Target, the bromodomain of human bromodomain testis-specific protein: VKVTEQLRHCSEILKEMLAKKHFSYAWPFYNPVDVNALGLHNYYDVVKNPMDLGTIKEKMDNQEYKDAYKFAADVRLMFMNCYKYNPPDHEVVTMARMLQDVFETHFSKI

Starting antibody Fv: VH: QVQLQESGPGLVKPSQTLSLTCSFSGFPLTSIFEALGWIRQPSGKGLEWLAHIFGNDRKYYNPSLKSRLTISKDTSKNQVSLKITSVTAADTAVYFCARILFLDPYVDSWGQGTLVTVSS VL: DIQMTQSTSSLSASVGDRVTITCRASQSGIYIINWYQQKPGKAVKLLIYWTDDLESGVPSRFSGSGSGTDYTLTISSLQQEDFATYFCQQIRDFRLTFGQGTKLEIK

Computed backbone of the complex, before any changes:
Amino acid sequence: VKVTEQLRHCSEILKEMLAKKHFSYAWPFYNPVDVNALGLHNYYDVVKNPMDLGTIKEKMDNQEYKDAYKFAADVRLMFMNCYKYNPPDHEVVTMARMLQDVFETHFSKI
Amino acid sequence: QVQLQESGPGLVKPSQTLSLTCSFSGFPLTSIFEALGWIRQPSGKGLEWLAHIFGNDRKYYNPSLKSRLTISKDTSKNQVSLKITSVTAADTAVYFCARILFLDPYVDSWGQGTLVTVSS
Amino acid sequence: DIQMTQSTSSLSASVGDRVTITCRASQSGIYIINWYQQKPGKAVKLLIYWTDDLESGVPSRFSGSGSGTDYTLTISSLQQEDFATYFCQQIRDFRLTFGQGTKLEIK
């Protein structure tokens, strides 16, 4: 499968993750974590490379991903950051798992 | 049926601590996606979210006010309370109790509000 | 910190007019915008959620739209009962931010 077609499928996956169908659990990942507003003094000690869907969308729109694996790496980085920083019983971790199930299901078909 | 009823002091002197209580009924505050909190409105002005607390006791505060705010709950009384320290005239407002659903997300229920005036 | 700006604090219109109330986010991003109606002596009421979906019982003359930083609430044919203050609201990092409100006055 050509790289161009794989990246088109990645764009469709991103569009799905941002769709209304997933709003209930996707919205925490729309934008970068506002570390200062939340007073998360240790965030950057734990999360070395912040990532979010808004940033991923900008990178996709600016053609910054050279292949599907670079796209998937950013998506998985976003979820891993959430799992690393938050306690396992935090509501956002449950939301991350739900959204990651959507991502992995669609990405496995590429 | 969701009911939210605010209780507050009416009048508070500057530099004192403002204490508010919300009595709630018609739902258990037990979901990790459901919070009860406080939104205020100075006369003729907009709405300002202050804080909320989830059933699992996780708390969020407006960052511009965080050092002055304390939210807590007493599940045995079906009550959520807010304290605001070191009040000034800028804290004069109608204070609303509100239920926030985070799987939606939006504020789905509002109390009628209680006026608190900070005056010397 | 995200600010939601409703540039018009008060707006006058006649019954039957098309009215548009705007809401602008201070930063770029992906937003879900909700709209609320406040009338004196009444509980605040959700009108629109998820930017453009009507809450149950809200008349179809109300609609929401927008993308990016710019969002609108539209009343297609203003009715006497629509006299109220309207607020937009966004959520980010489990924190809520409201616009300053737009008071709609009917001539």

The site centred on target Trp27, flanked by Lys20, Phe23 and Tyr30, the stretch from Asn31 to Leu38, and a partly acidic patch from Asp89 to Met95. Residues were numbered sequentially along each chain rather than by an antibody scheme. All structures and outcomes were computed, and none came from an assay.

## Trial 1

Heavy-chain P105I appeared to improve predicted binding slightly. The proline in CDR-H3 had touched only target Trp27, whereas isoleucine also reached Phe23. The branched hydrocarbon probably covered these neighbouring aromatic rings more fully, and the mutation entered the running best.

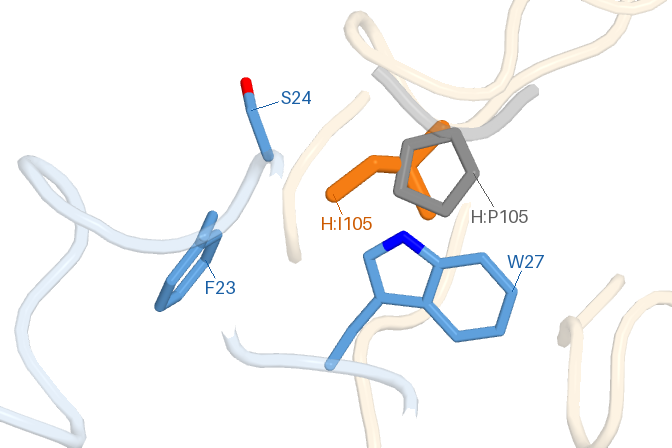
Heavy-chain P105I, with the old side chain in gray, the new one in orange, and target Phe23, Ser24 and Trp27 in blue. Dashes in these pictures mark polar contacts in a single prediction; the text counts only contacts that most of the models share.

## Trial 2

After heavy-chain I105M, predicted affinity was reduced. Methionine stayed against target Trp27 but gave up Phe23. Heavy-chain Leu103 also stopped packing against target Ser24, and heavy-chain Tyr60 lost a hydrogen bond to target Glu91. Of the residues tried at this position, only isoleucine spanned both rings, which may explain its advantage. It was retained.

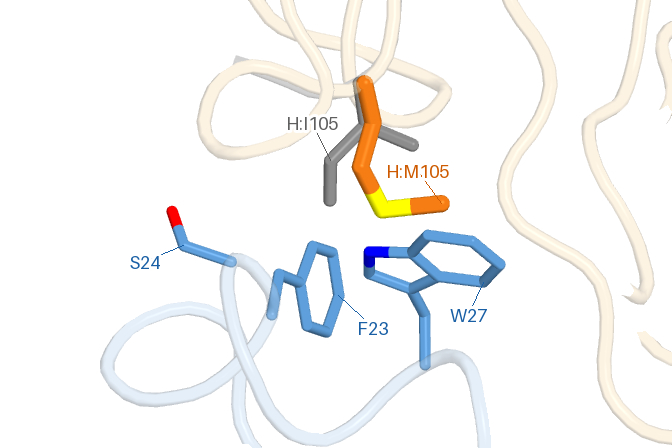
Heavy-chain I105M beside target Phe23, Ser24 and Trp27.

## Trial 3

The form carrying heavy-chain I32Y/F33N and light-chain F94M was modelled to grip the target less tightly. In CDR-H1, isoleucine had rested on target Glu91, and phenylalanine on Glu91, Thr94 and Met95, but neither replacement held a lasting contact. In CDR-L3, methionine kept target Trp27 and lost Glu91 and Val92.

The antibody shifted, and heavy-chain Arg58 lost its salt bridge to target Asp89. Reduced coverage around target Glu91 was a likely cause, although no single mutation could be blamed. The set was discarded.

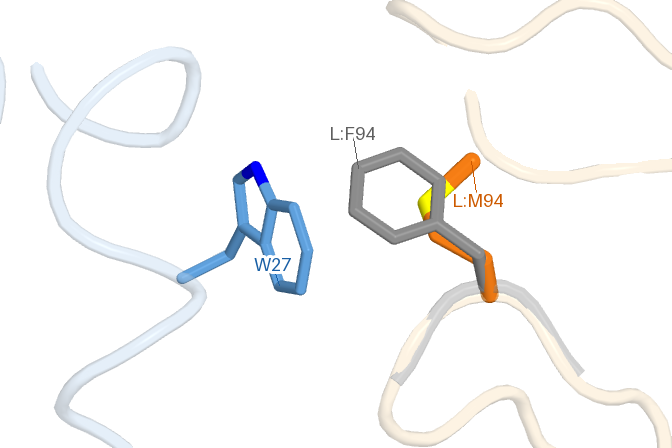
Light-chain F94M near target Trp27, with the old binder overlaid on the new pose.

## Trial 4

Heavy-chain P28S/E34I/F102L probably improved binding slightly, according to the prediction. The two CDR-H1 positions had no consistent target contact before or after. In CDR-H3, leucine preserved the packing and backbone hydrogen bond that phenylalanine had made with target Trp27, and added contact with Glu91 and Met95.

Heavy-chain Asn56 gained a hydrogen bond to target Glu91, and light-chain Phe94 reached target Pro28 and His90. A better-fitting leucine or the removal of a negative charge could have helped, but their effects were not separated. All three mutations were carried forward.

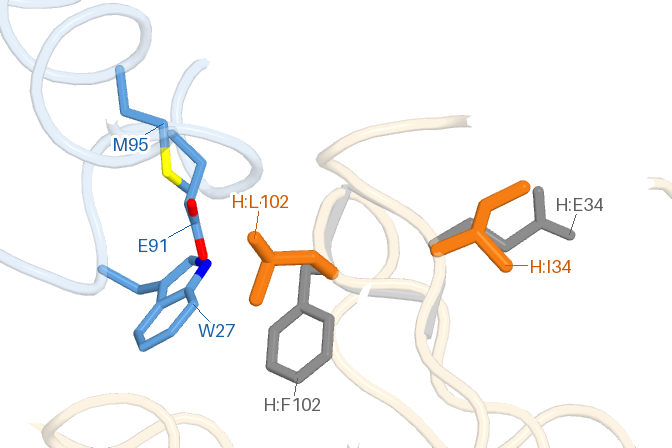
Heavy-chain E34I/F102L with target Trp27, Glu91 and Met95.

## Trial 5

Light-chain D93V appeared to impair predicted binding severely. The CDR-L3 aspartate had lain against target Leu38 and close to the like charge of target Asp34. Valine removed that apparent repulsion, yet the complex could no longer be placed reliably, leaving no new contacts to interpret. In the starting design, the aspartate had hydrogen-bonded to the backbone of target Asp34, so it may have had a polar role that valine could not fill. Aspartate was kept.

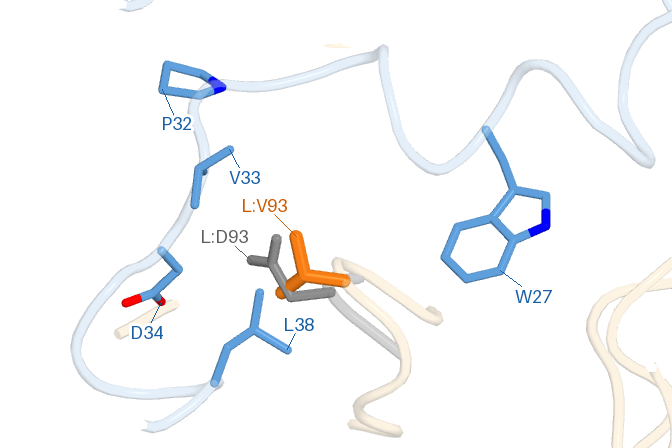
Light-chain D93V among target Trp27, Pro32, Val33, Asp34 and Leu38.

## Trial 6

Computed affinity after heavy-chain R58T was reduced. The CDR-H2 arginine had formed salt bridges with target Asp89 and Glu91 while lying against His90. Short, neutral threonine only grazed His90 and Glu91, and heavy-chain Phe33 lost contact with target Glu91 and Met95. The acidic patch seemed to favor a long, positive side chain, and arginine stayed.

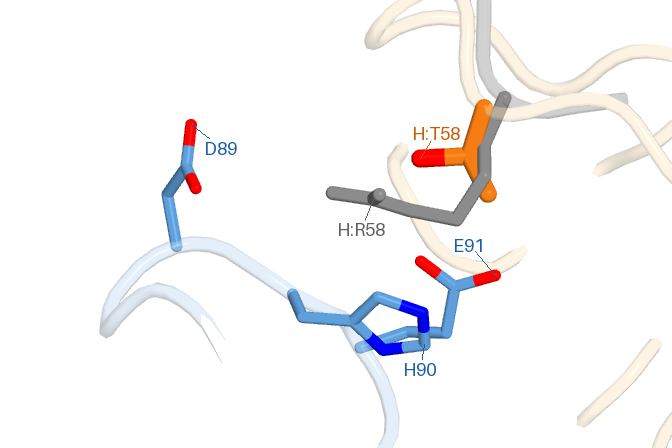
Heavy-chain R58T facing target Asp89, His90 and Glu91.

## Trial 7

The light-chain I91M form was predicted to grip the target slightly more tightly. Both side chains at this CDR-L3 position rested on target Trp27, and the added contact lay elsewhere, between light-chain Ile30 and target Gly54. Flexible methionine may have let the light chain settle better, but the local contacts did not explain the gain. This design became the running best.

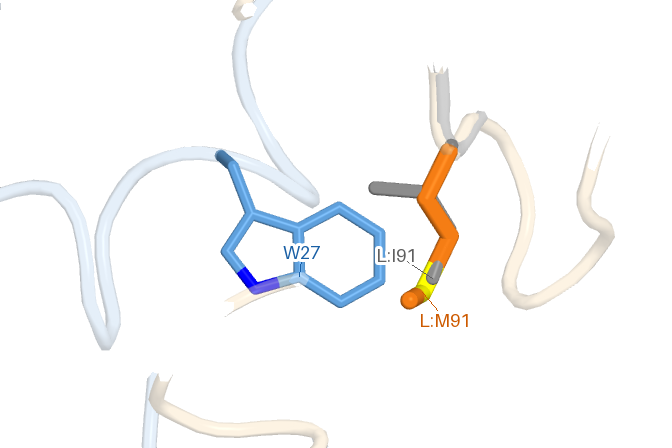
Light-chain I91M beside target Trp27.

## Trial 8

Light-chain F94L probably impaired binding, and the computed loss was large. Phenylalanine had joined two parts of the site, touching target Trp27 and Pro28 as well as His90, Glu91 and Val92. Leucine touched only Phe23 and Trp27.

The antibody moved, and heavy-chain Phe33 left target Glu91 and Thr94 for Ser24. Methionine at light-chain position 94 had also accompanied a shift in trial 3, suggesting that the pose depended on the broad aromatic ring and that hydrophobicity alone was insufficient. Phenylalanine was retained.

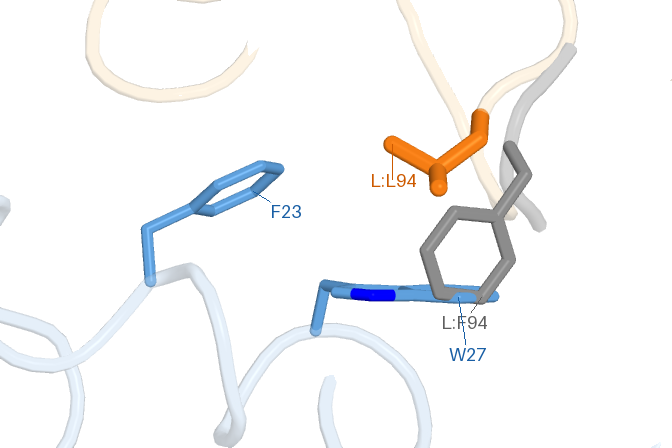
Light-chain F94L near target Phe23 and Trp27, with the old binder overlaid on the new pose.

## Trial 9

Light-chain I30R/M91F/D93N appeared to weaken predicted binding greatly. In CDR-L1, arginine kept the contacts with target Leu18, Tyr30 and Asn31 and added a hydrogen bond to the Leu18 backbone, but lost Gly54. In CDR-L3, phenylalanine still met target Trp27, while asparagine kept Leu38 and lost Asp34.

Across the interface, heavy-chain Arg58 gained contacts with target Pro87 and His90 but lost its salt bridge to Glu91, and heavy-chain Phe33 left target Glu91 and Met95. These remote losses may have outweighed the gains, though the responsible mutation was not identified. None was adopted.

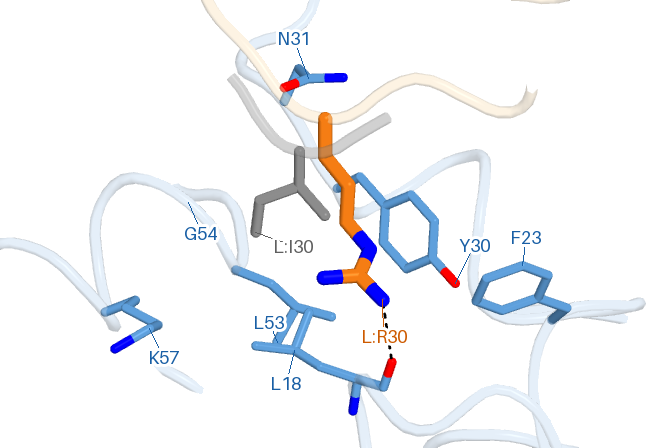
Light-chain I30R with target residues including Leu18, Tyr30, Asn31 and Gly54.

## Trial 10

After heavy-chain R58I and light-chain D53E, modelled affinity was reduced. Isoleucine still touched target His90 but could not pair with the charges of Asp89 and Glu91. In CDR-L2, glutamate preserved the salt bridge to target Lys20 and added packing against it. Given trial 6, losing arginine was the likelier cause, although the glutamate was never tested alone. The running best was unchanged.

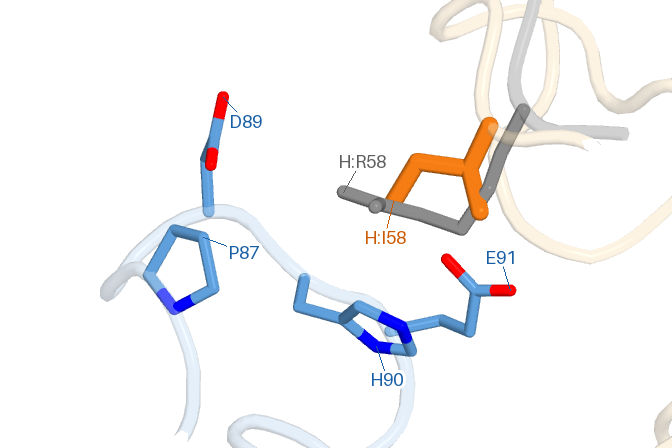
Heavy-chain R58I with target Pro87, Asp89, His90 and Glu91.

## Trial 11

The form with heavy-chain L103R and light-chain D93N was predicted to grip the target far less tightly. The CDR-H3 leucine had packed against target Ser24 and made a backbone hydrogen bond to it, whereas arginine touched target Met98 instead. Asparagine again kept target Leu38 and lost Asp34, and heavy-chain Phe33 and Arg58 lost their interactions with target Glu91. Every design replacing light-chain Asp93 had fared far worse, but here the loss at target Ser24 could also have contributed. Both mutations were dropped.

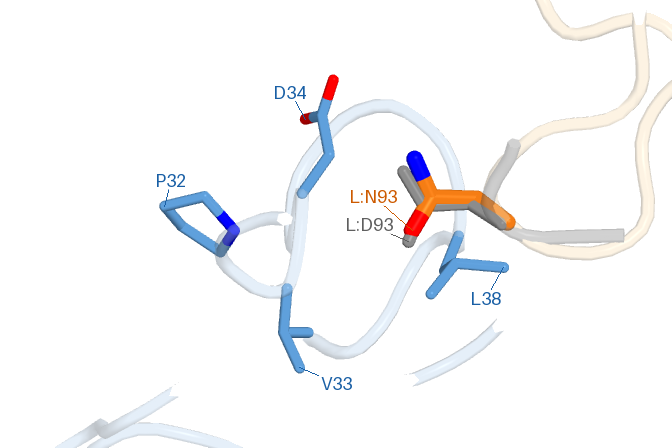
Light-chain D93N with target Pro32, Val33, Asp34 and Leu38.

## Trial 12

Heavy-chain I32M/F54L probably improved binding, as modelled. Methionine in CDR-H1 maintained contact with target Glu91, and leucine in CDR-H2 settled against the same residue, which phenylalanine had only brushed. Light-chain Phe94 gained target Met95, although heavy-chain Leu102 lost its packing against target Trp27, Glu91 and Met95. A closer fit around the nonpolar stem of the glutamate may have more than compensated. The pair entered the running best together.

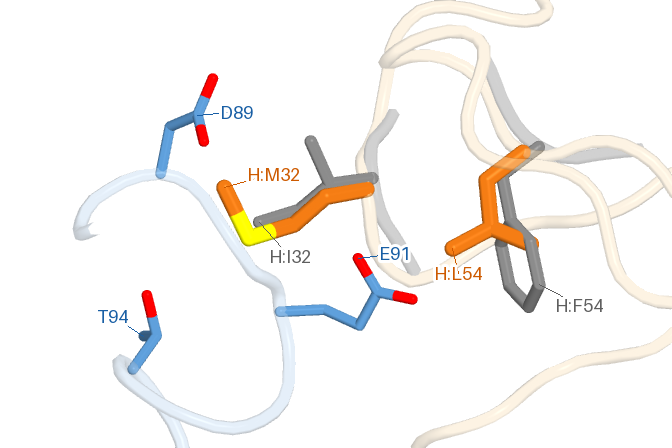
Heavy-chain I32M/F54L with target Asp89, Glu91 and Thr94.

## Trial 13

Heavy-chain S31D/N56S appeared to improve predicted binding slightly. Neither residue at the CDR-H1 position contacted the target consistently, and serine in CDR-H2 gave up the asparagine's hydrogen bond to target Glu91. Heavy-chain Met32 newly reached target Thr94, but contacts at the mutated positions did not explain the gain. Both mutations were carried forward.

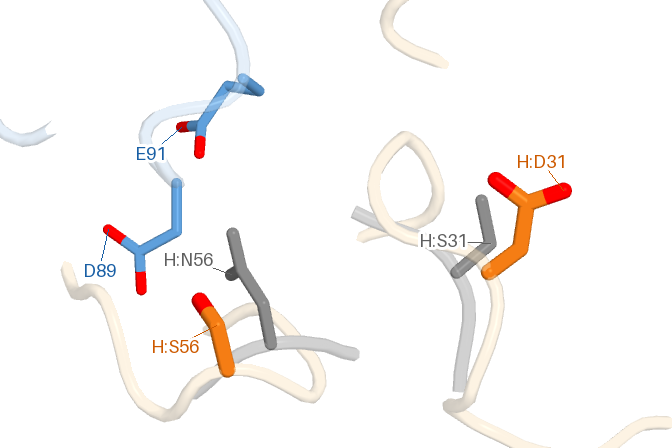
Heavy-chain S31D/N56S with target Asp89 and Glu91.

## Trial 14

Predicted affinity after heavy-chain F33Y was essentially unchanged. Tyrosine kept contact with target Glu91 and Met95 but lost Thr94. Other losses included the salt bridge from heavy-chain Arg58 to target Asp89. The shared aromatic ring probably preserved enough packing, while the hydroxyl brought no evident benefit. Phenylalanine remained.

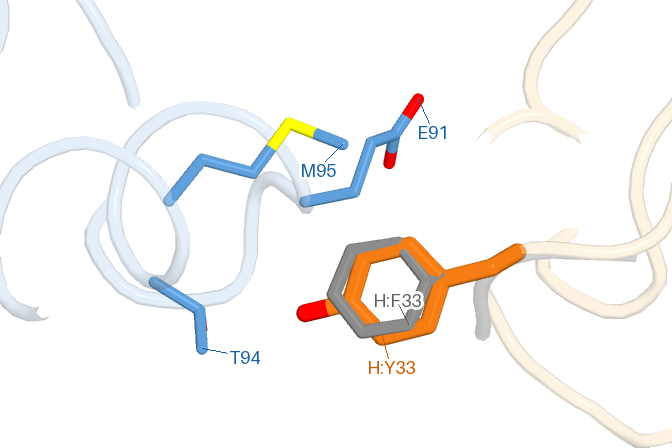
Heavy-chain F33Y beside target Glu91, Thr94 and Met95.

## Final design

The best design came from trial 13 and carried heavy-chain P28S/S31D/I32M/E34I/F54L/N56S/F102L/P105I and light-chain I91M. It was predicted to bind far better than the starting design, with a confidently modelled interface.

Final sequence: VH: QVQLQESGPGLVKPSQTLSLTCSFSGFSLTDMFIALGWIRQPSGKGLEWLAHILGSDRKYYNPSLKSRLTISKDTSKNQVSLKITSVTAADTAVYFCARILLLDIYVDSWGQGTLVTVSS VL: DIQMTQSTSSLSASVGDRVTITCRASQSGIYIINWYQQKPGKAVKLLIYWTDDLESGVPSRFSGSGSGTDYTLTISSLQQEDFATYFCQQMRDFRLTFGQGTKLEIK

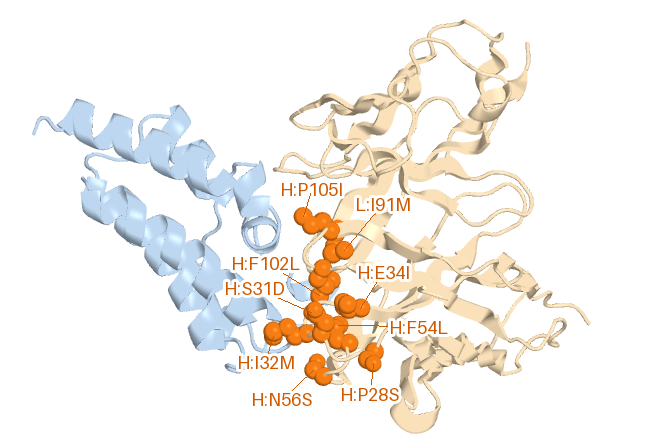
The final complex, with the target in pale blue, the binder in pale orange, and side chains that differ from the start as orange spheres.

The predictions favored a binder that held target Trp27 and the patch around Glu91 at once. Aromatic light-chain Phe94 linked the two, while hydrophobic heavy-chain Ile105 and light-chain Met91 covered the tryptophan. Heavy-chain Leu102 and Leu103 supplied backbone hydrogen bonds to target Trp27 and Ser24. Around target Glu91, the preferred heavy-chain arrangement combined positive Arg58, an aromatic ring at position 33, and nonpolar Met32 and Leu54. Acidic light-chain residues 52 and 53 paired with target Lys20, although the need for those charges was not tested.

The predictions argued against aliphatic replacements for light-chain Phe94, shorter neutral replacements for heavy-chain Arg58, and methionine at heavy-chain position 105. They also favored keeping light-chain Asp93, despite the like charge of target Asp34 beside it.